Engineer: The target is the viral A-type inclusion protein: MKQQYLIITLAGLLLASCSNHKAQEKDAMNEVIKVHDVAMEKSEQVVKNNILLDSLIKTKAVDSATASNVTQNLSAADKAMEDWMHQFEVEHEGKSHDETMQYMADQKTQIEKVNKQLDAAINQSNQYLSTQKK

The starting nanobody, numbered sequentially along its chain, is: EVKLVESGGGLVQPGGSLRLSCAASGFTVSTRVMAWYRQTPGKQRDLVADIIYRGITNYGDSVKGRFTISRDNTKNTVYLQMNSLKPEDTAVYYCTAAVFFKGGTNEEYRSWGQGTQVTVSS

Modelled complex:
């Protein structure tokens, strides 16, 4: 009687603990996706600015030498976003809870760095474009 | 909250055209793989078309050259222009949204609309 109740109670606690782990892993994934969504919208702006600058260079409306660093940084930020998206893995079969949580934390840090790179490229390109308006 | 609302389905004769619309809320359509799937009774859902990062499009073999997927980021809407419709195009058409990752998308994170019926009959 007591040992049967202990076994049932312990199994119930183990099942509840596993359910909490899956919820925590899903929440960590959702936090990564939130940063991804912010970065993706910035990536669209990076592409817009790069296309505009390429057009202005081709029509000689801006000097290619002074625009070179700006276009390089836009392209690098866009590549950083693309590279991150192609390496991020959603399936973690065979990994422990701790391994999964660490992976999500690491990936969140990585996408946050991409997000800052996108911001820097957008700010630089917007400042450059504003100096070219006449 | 992610929400997808399809519209534009209906009854059309063979050779006719329809334009399906999918209005999205809770996310920006450019941050997702947006796709149209269709399902006929007793069959699995089949990919019709998708549009991914940077506007790259893919089509199922049976619809290439007849269907065009597009998106309008200002309206946060995805479209499926269906031309030269055939009776075999009769299905429920679903709009979907998924985040693009290595190895494709995870079904757990794919969002589905309610579907819109397209019927092609003489």
């Amino acid at each position: 009687m007591k040992q049967q109740y202990l076994i049932i109670t312990l199994a119930g606690l183990l099942l509840a603990s596993c359910s909490n782990h899956k919820a925590q892993e899903k929440d960590a994934m959702n936090e990564v996706i939130k940063v991804h969504d912010v970065a993706m919208e910035k990536s669209e702006q990076v592409v817009k600015n790069n296309i505009l600058l390429d057009s202005l260079i081709k029509t000689k409306a801006v000097d290619s030498a002074t625009a070179s660093n700006v276009t390089q940084n836009l392209s690098a930020a866009d590549k950083a976003m693309e590279d991150w998206m192609h390496q991020f893995e959603v399936e973690h079969e065979g990994k422990s809870h701790d391994e999964t949580m660490q992976y999500m934390a690491d990936q969140k840090t990585q996408i946050e760095k991409v997000n800052k790179q996108l911001d820097a490229a957008i700010n630089q390109s917007n400042q450059y474009l504003s100096t070219q308006k006449k | 909250e992610v929400k997808l609302v399809e519209s534009g389905g209906g009854l059309v004769q063979p050779g006719g055209s329809l334009r399906l619309s999918c209005a999205a809320s809770g996310f920006t359509v450019s941050t997702r793989v947006m796709a149209w799937y269709r399902q006929t009774p007793g069959k699995q859902r089949d990919l019709v078309a998708d549009i991914i990062y940077r506007g790259i499009t893919n089509y199922g073999d049976s619809v290439k050259g007849r269907f065009t997927i597009s998106r309008d980021n200002t309206k946060n809407t995805v479209y499926l222009q269906m031309n030269s419709l055939k009776p075999e195009d009769t299905a429920v058409y679903y709009c979907t949204a998924a985040v693009f990752f290595k190895g494709g998308t995870n079904e757990e994170y794919r969002s589905w609309g309610q579907g819109t019926q397209v019927t092609v009959s003489s």

Analyst: All structures and binding effects here are predictions rather than measurements, and they may be mistaken.

Engineer: What does K102Y do in the binder's CDR3?

Analyst: Predicted affinity stays about level. The lysine lies against target H86 and Q87, and its backbone hydrogen-bonds to the backbone of F88. Tyrosine instead hydrogen-bonds to target E82 and rests on M85 and H86. This looks like an even trade, and the parent sequence keeps K102.

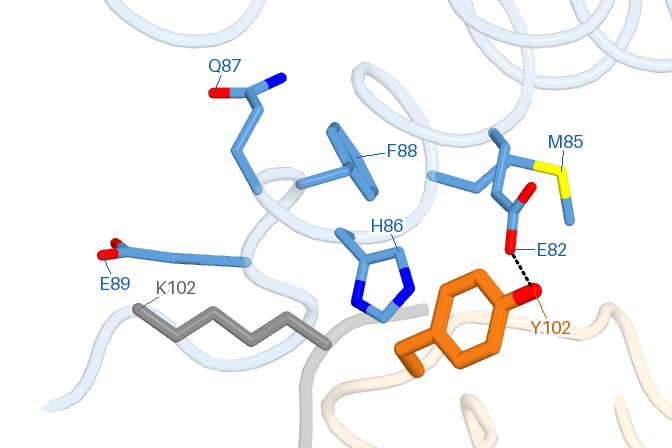
K102Y is shown with the old side chain in gray, the new one in orange and target residues, including E82, M85, H86 and F88, in blue. Throughout, dashed lines are the polar contacts of just the one model drawn; the text goes by what most predictions agree on, which may be fewer bonds.

Engineer: And F101E, next door?

Analyst: This mutant ranks about the same as the parent sequence. The ring's contacts with target F88 and V90 give way to a hydrogen bond from glutamate to H86. Binder F100 also picks up target H36 and W84, which may make up for the missing ring. F101 stays.

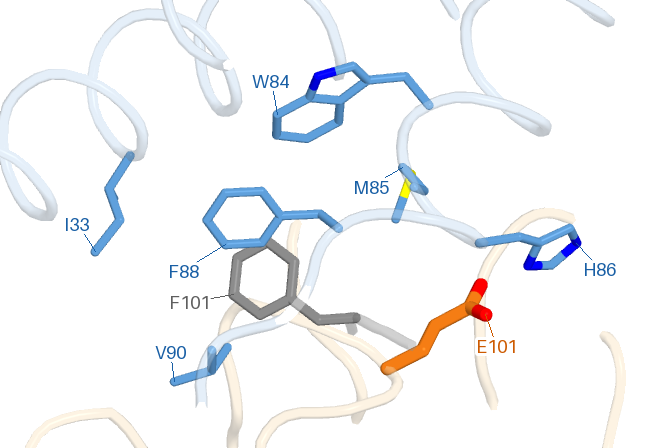
F101E is shown with target H86, F88 and V90.

Engineer: How does V99T fare, also in CDR3?

Analyst: It ranks lower. Valine sits against target I33 and H36, whereas threonine only grazes H36, and binder N106 loses its contact with target V90. Threonine is close to valine in size, so the likely cost is putting a hydroxyl where the target offers a nonpolar surface.

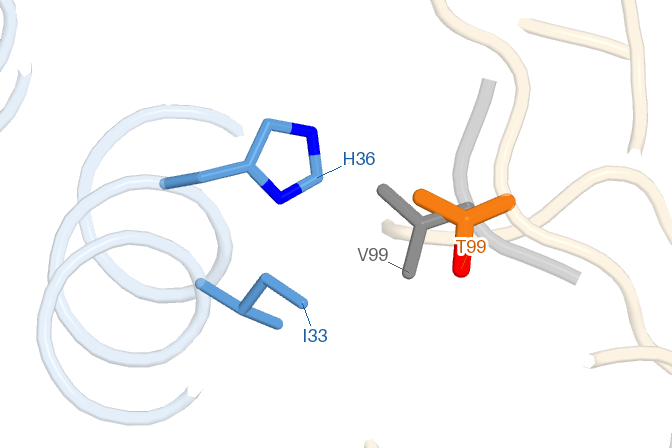
V99T is shown beside target I33 and H36.

Engineer: What about Y53L in CDR2?

Analyst: Predicted affinity falls sharply. The tyrosine lies against target M40 and M85, and methionines often pair well with aromatic rings. The mutant cannot be placed reliably on the target, so it is only an inference that a shorter, branched side chain fits that surface poorly.

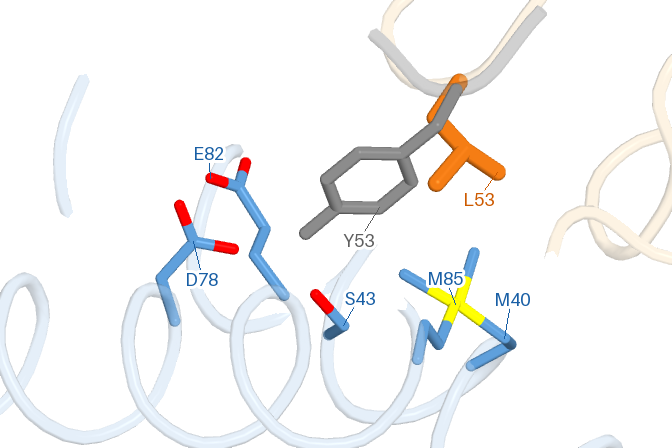
Y53L is shown with target M40, M85 and their neighbors.

Engineer: What happens when R54D reverses the next residue's charge?

Analyst: The mutant ranks worse. Arginine forms salt bridges with target D78 and E82. There is no dependable model of the aspartate complex, but an acid cannot make those bridges and would probably be repelled by that patch.

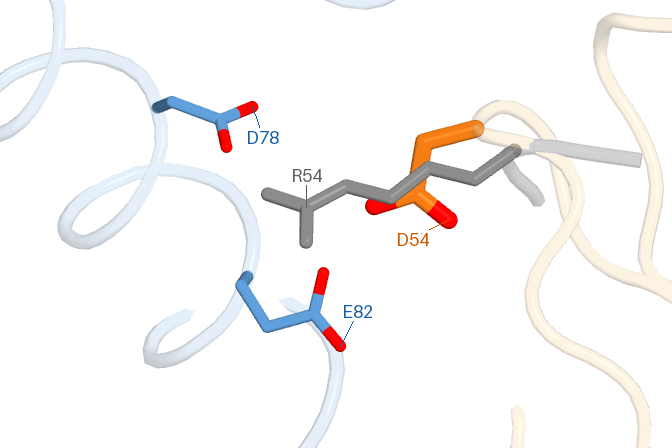
R54D is shown with target D78 and E82.

Engineer: Back in CDR3, how does F100I compare?

Analyst: Predicted affinity falls. Phenylalanine leans on target H86, while the binding arrangement with isoleucine is uncertain. A flat ring may suit the histidine better than a branched chain does.

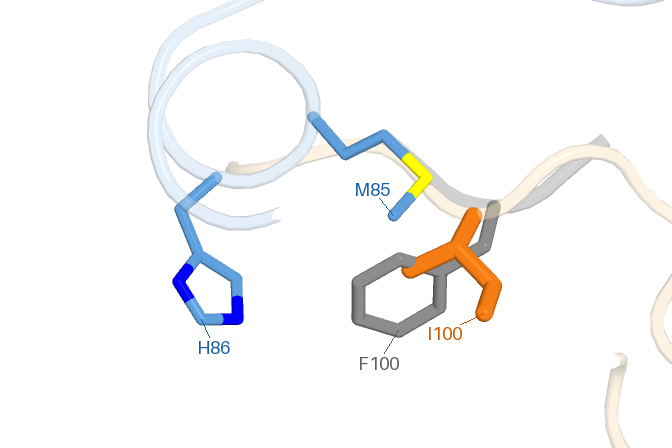
F100I is shown near target M85 and H86.

Engineer: And N106M, further along that loop?

Analyst: The ranking hardly moves. Methionine touches target V90 just as asparagine does, and binder F101 gains a contact with target H36 without clear benefit. A greasier side chain seems to add little here, and the parent sequence is still the starting one.

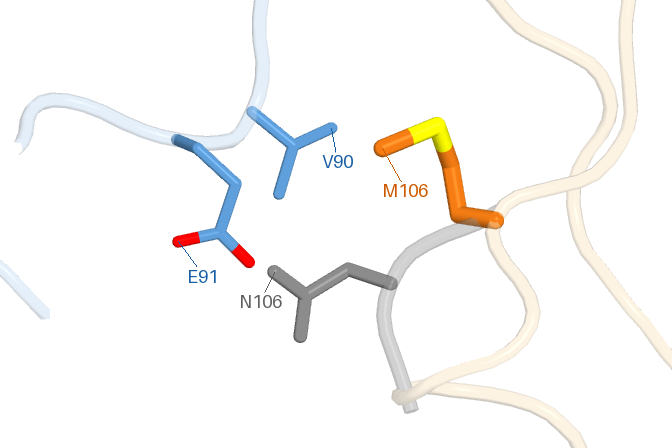
N106M is shown with target V90 and E91.

Engineer: What does Y53F do, keeping the CDR2 ring but removing its hydroxyl?

Analyst: It ranks lower. Phenylalanine could in principle cover target M40 and M85 as tyrosine does, so the result suggests that the hydroxyl matters too. The mutant's placement is too uncertain to show how.

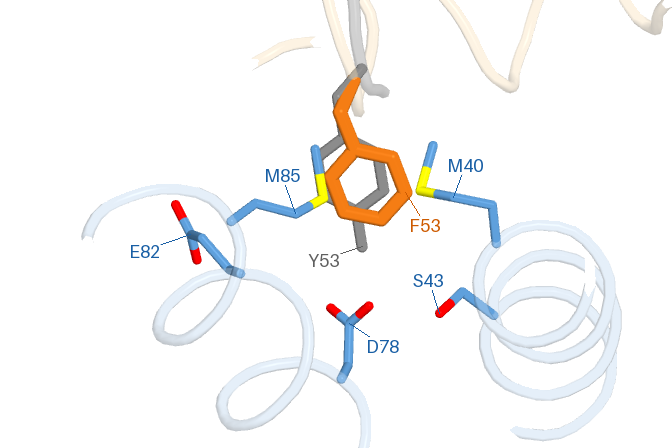
Y53F is shown among target M40, S43, D78, E82 and M85.

Engineer: And Y53V at the same position?

Analyst: Predicted affinity falls here as well, and no trustworthy bound structure emerges. Valine has neither ring nor hydroxyl, and is probably too short to span target M40 and M85. Size alone does not explain the series, though, since the larger leucine fares worse.

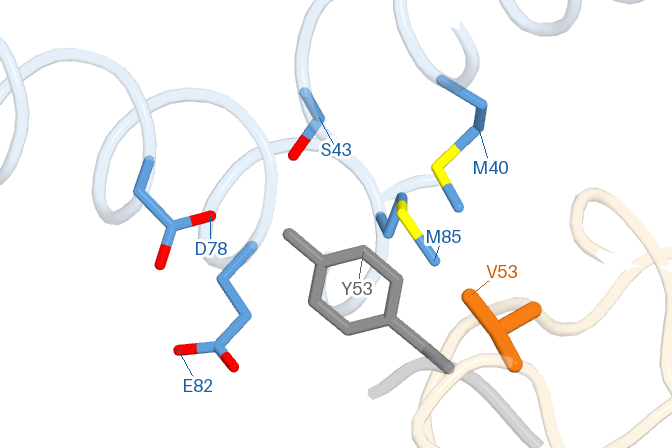
Y53V is shown with target M40, M85 and nearby residues.

Engineer: What comes of E108K, a charge reversal in CDR3?

Analyst: Predicted affinity rises, and this mutant becomes the parent sequence. Glutamate only brushes target K26, and lysine has no lasting partner, so local contacts do not explain it. The gains appear elsewhere: binder framework residue R71 forms a salt bridge with target E44, and binder F101 reaches target I33 and H36. The change may act indirectly, through loop shape or overall charge.

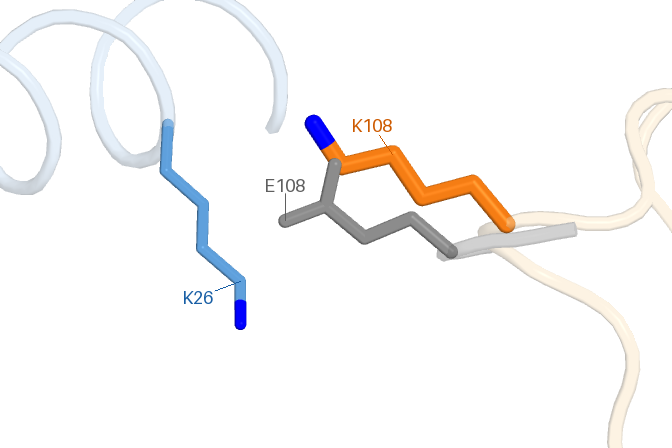
E108K is shown with target K26.

Engineer: With K108 in place, how does F101I do?

Analyst: It ranks worse. In this parent sequence the phenylalanine touches target I33, H36, W84, F88 and V90, and isoleucine retains only F88 and V90. Binder R54 also loses a hydrogen bond to target S43. The ring seems to link the target's helices with its loop. The earlier neutral result for glutamate comes from a background where F101 reaches less of this surface.

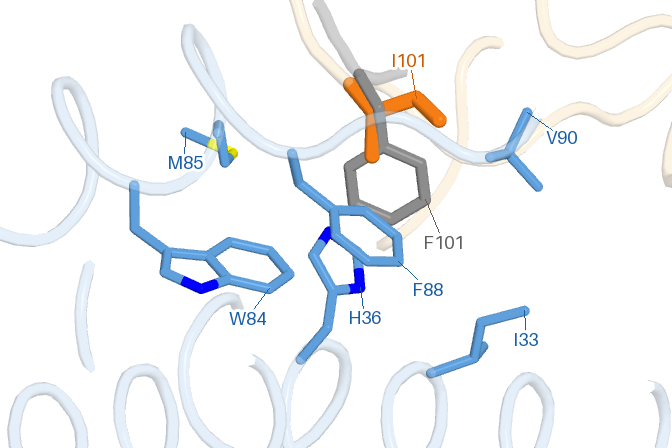
F101I is shown among target I33, H36, W84, F88 and V90.

Engineer: What about Y53S in CDR2 of this parent sequence?

Analyst: The mutant ranks far lower. Tyrosine here lies against target M40, S43 and M85 and hydrogen-bonds to S43, while serine scarcely reaches M40. Binder R54 loses its bond to target S43, and binder F100 loses target M85. A hydroxyl apparently does little without the ring to carry it outward and fill the space.

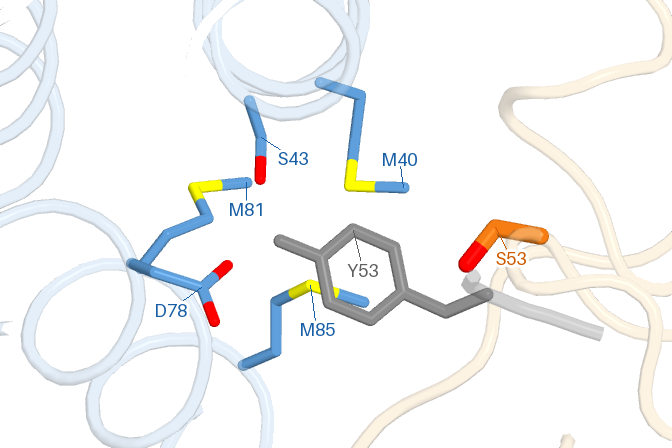
Y53S is shown with target M40, S43 and M85.

Engineer: How does T31F in CDR1 turn out?

Analyst: It ranks higher and is carried forward. Threonine touches target D37 and M40, and phenylalanine extends that contact along the helix to E41 and E44. The binder shifts, with its V99 gaining target I33 and H36 and its F100 gaining target W84. It gives up the hydrogen bonds from T28 to target E41 and from R54 to target S43, plus the salt bridge from R71 to target E44. Broader packing plausibly outweighs those polar links.

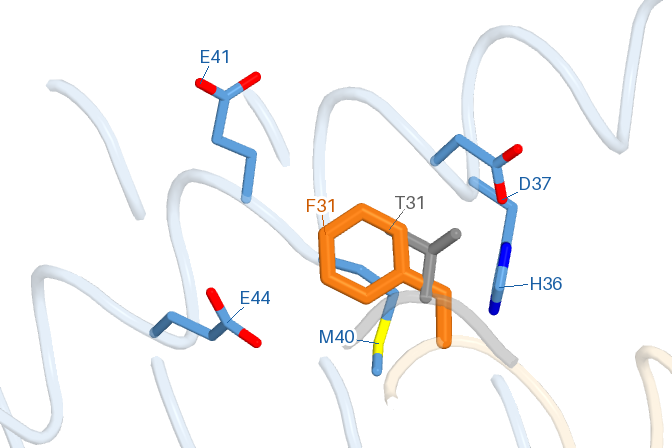
T31F is shown alongside target D37, M40, E41 and E44.

Engineer: What if K108N now removes the charge at that CDR3 position?

Analyst: Predicted affinity falls, so K108 stays. The lysine sits near the like charge of target K22, and asparagine makes no consistent contact, so the contacts do not account for the loss. Lysine outranks both glutamate and asparagine in their respective comparisons, perhaps through longer-range attraction to a site rich in acidic residues.

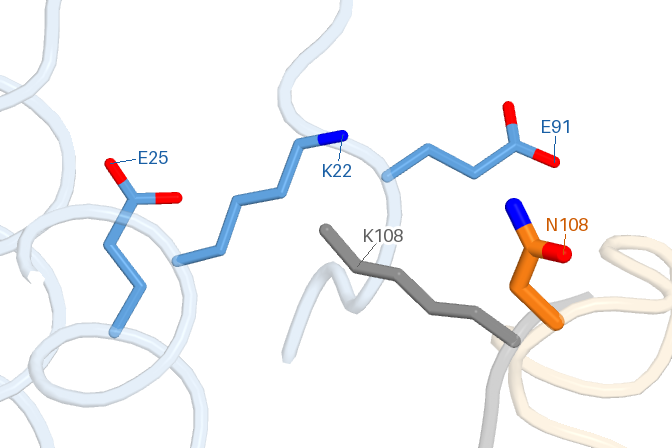
K108N is shown with target K22, E25 and E91.

Engineer: And V99L, earlier in CDR3?

Analyst: This mutant ranks better and becomes the parent sequence. Valine touches target I33 and H36, and leucine keeps only I33, but the binder settles differently. Its F101 gains target I33, H36 and W84, while its F100 lets go of target W84, F88 and V90. The benefit may come from how F101 is seated. Taken with the threonine result, this suggests a preference for a nonpolar side chain at 99.

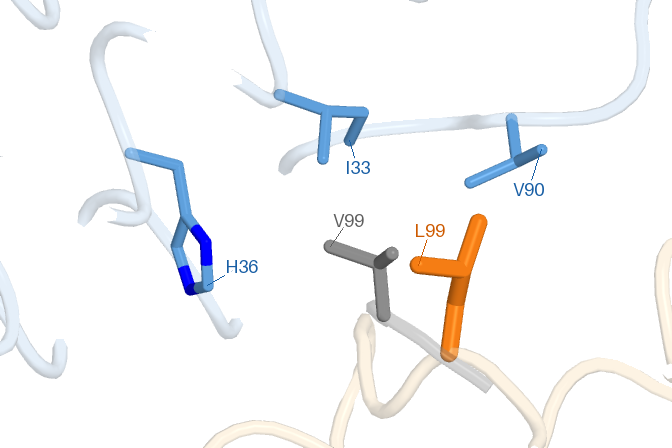
V99L is shown with target I33, H36 and V90.

Engineer: Which design ranks best overall?

Analyst: The one carrying T31F, V99L and E108K. It ranks far better than the start, with moderate confidence in its predicted interface. Its sequence is: EVKLVESGGGLVQPGGSLRLSCAASGFTVSFRVMAWYRQTPGKQRDLVADIIYRGITNYGDSVKGRFTISRDNTKNTVYLQMNSLKPEDTAVYYCTAALFFKGGTNEKYRSWGQGTQVTVSS

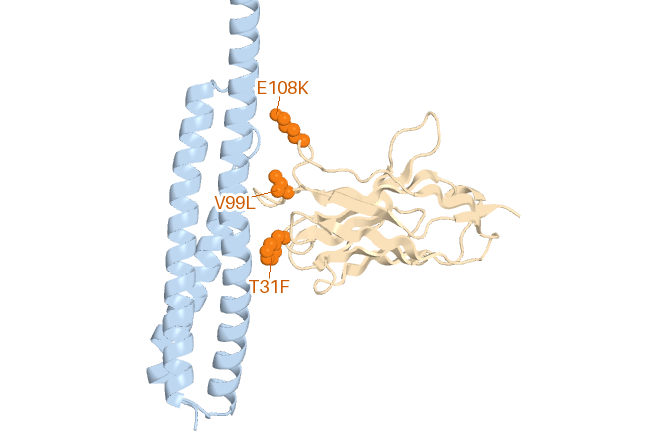
The final complex is shown with the target in pale blue, the binder in pale orange and the side chains changed by T31F, V99L and E108K as orange spheres.

Engineer: What does this target want from a binder?

Analyst: The predictions favor large nonpolar side chains on its helices, with positive charges meeting the acidic residues around them. In CDR1, that means an aromatic F31 along target D37, M40, E41 and E44, and binder R32 in a salt bridge with target D37. In CDR2, it means tyrosine at 53 over target M40 and M85, apparently with both ring and hydroxyl, and arginine at 54 facing target D78 and E82.

In CDR3, they favor leucine at 99 against target I33, a ring at 100, and phenylalanine at 101 across target I33, H36, W84, M85, F88 and V90. Binder Y109 covers target M29 and V90. Lysine is preferred at 108, where it ends up touching target E91. Binder K102 forms a salt bridge with target E89 and binder N106 hydrogen-bonds to target E91, though each position tolerates a substitution in the starting design.

The predictions argue against replacing binder Y53, even with phenylalanine, and against an acid at 54, a polar residue at 99, isoleucine at 100 or 101, or losing the positive charge at 108.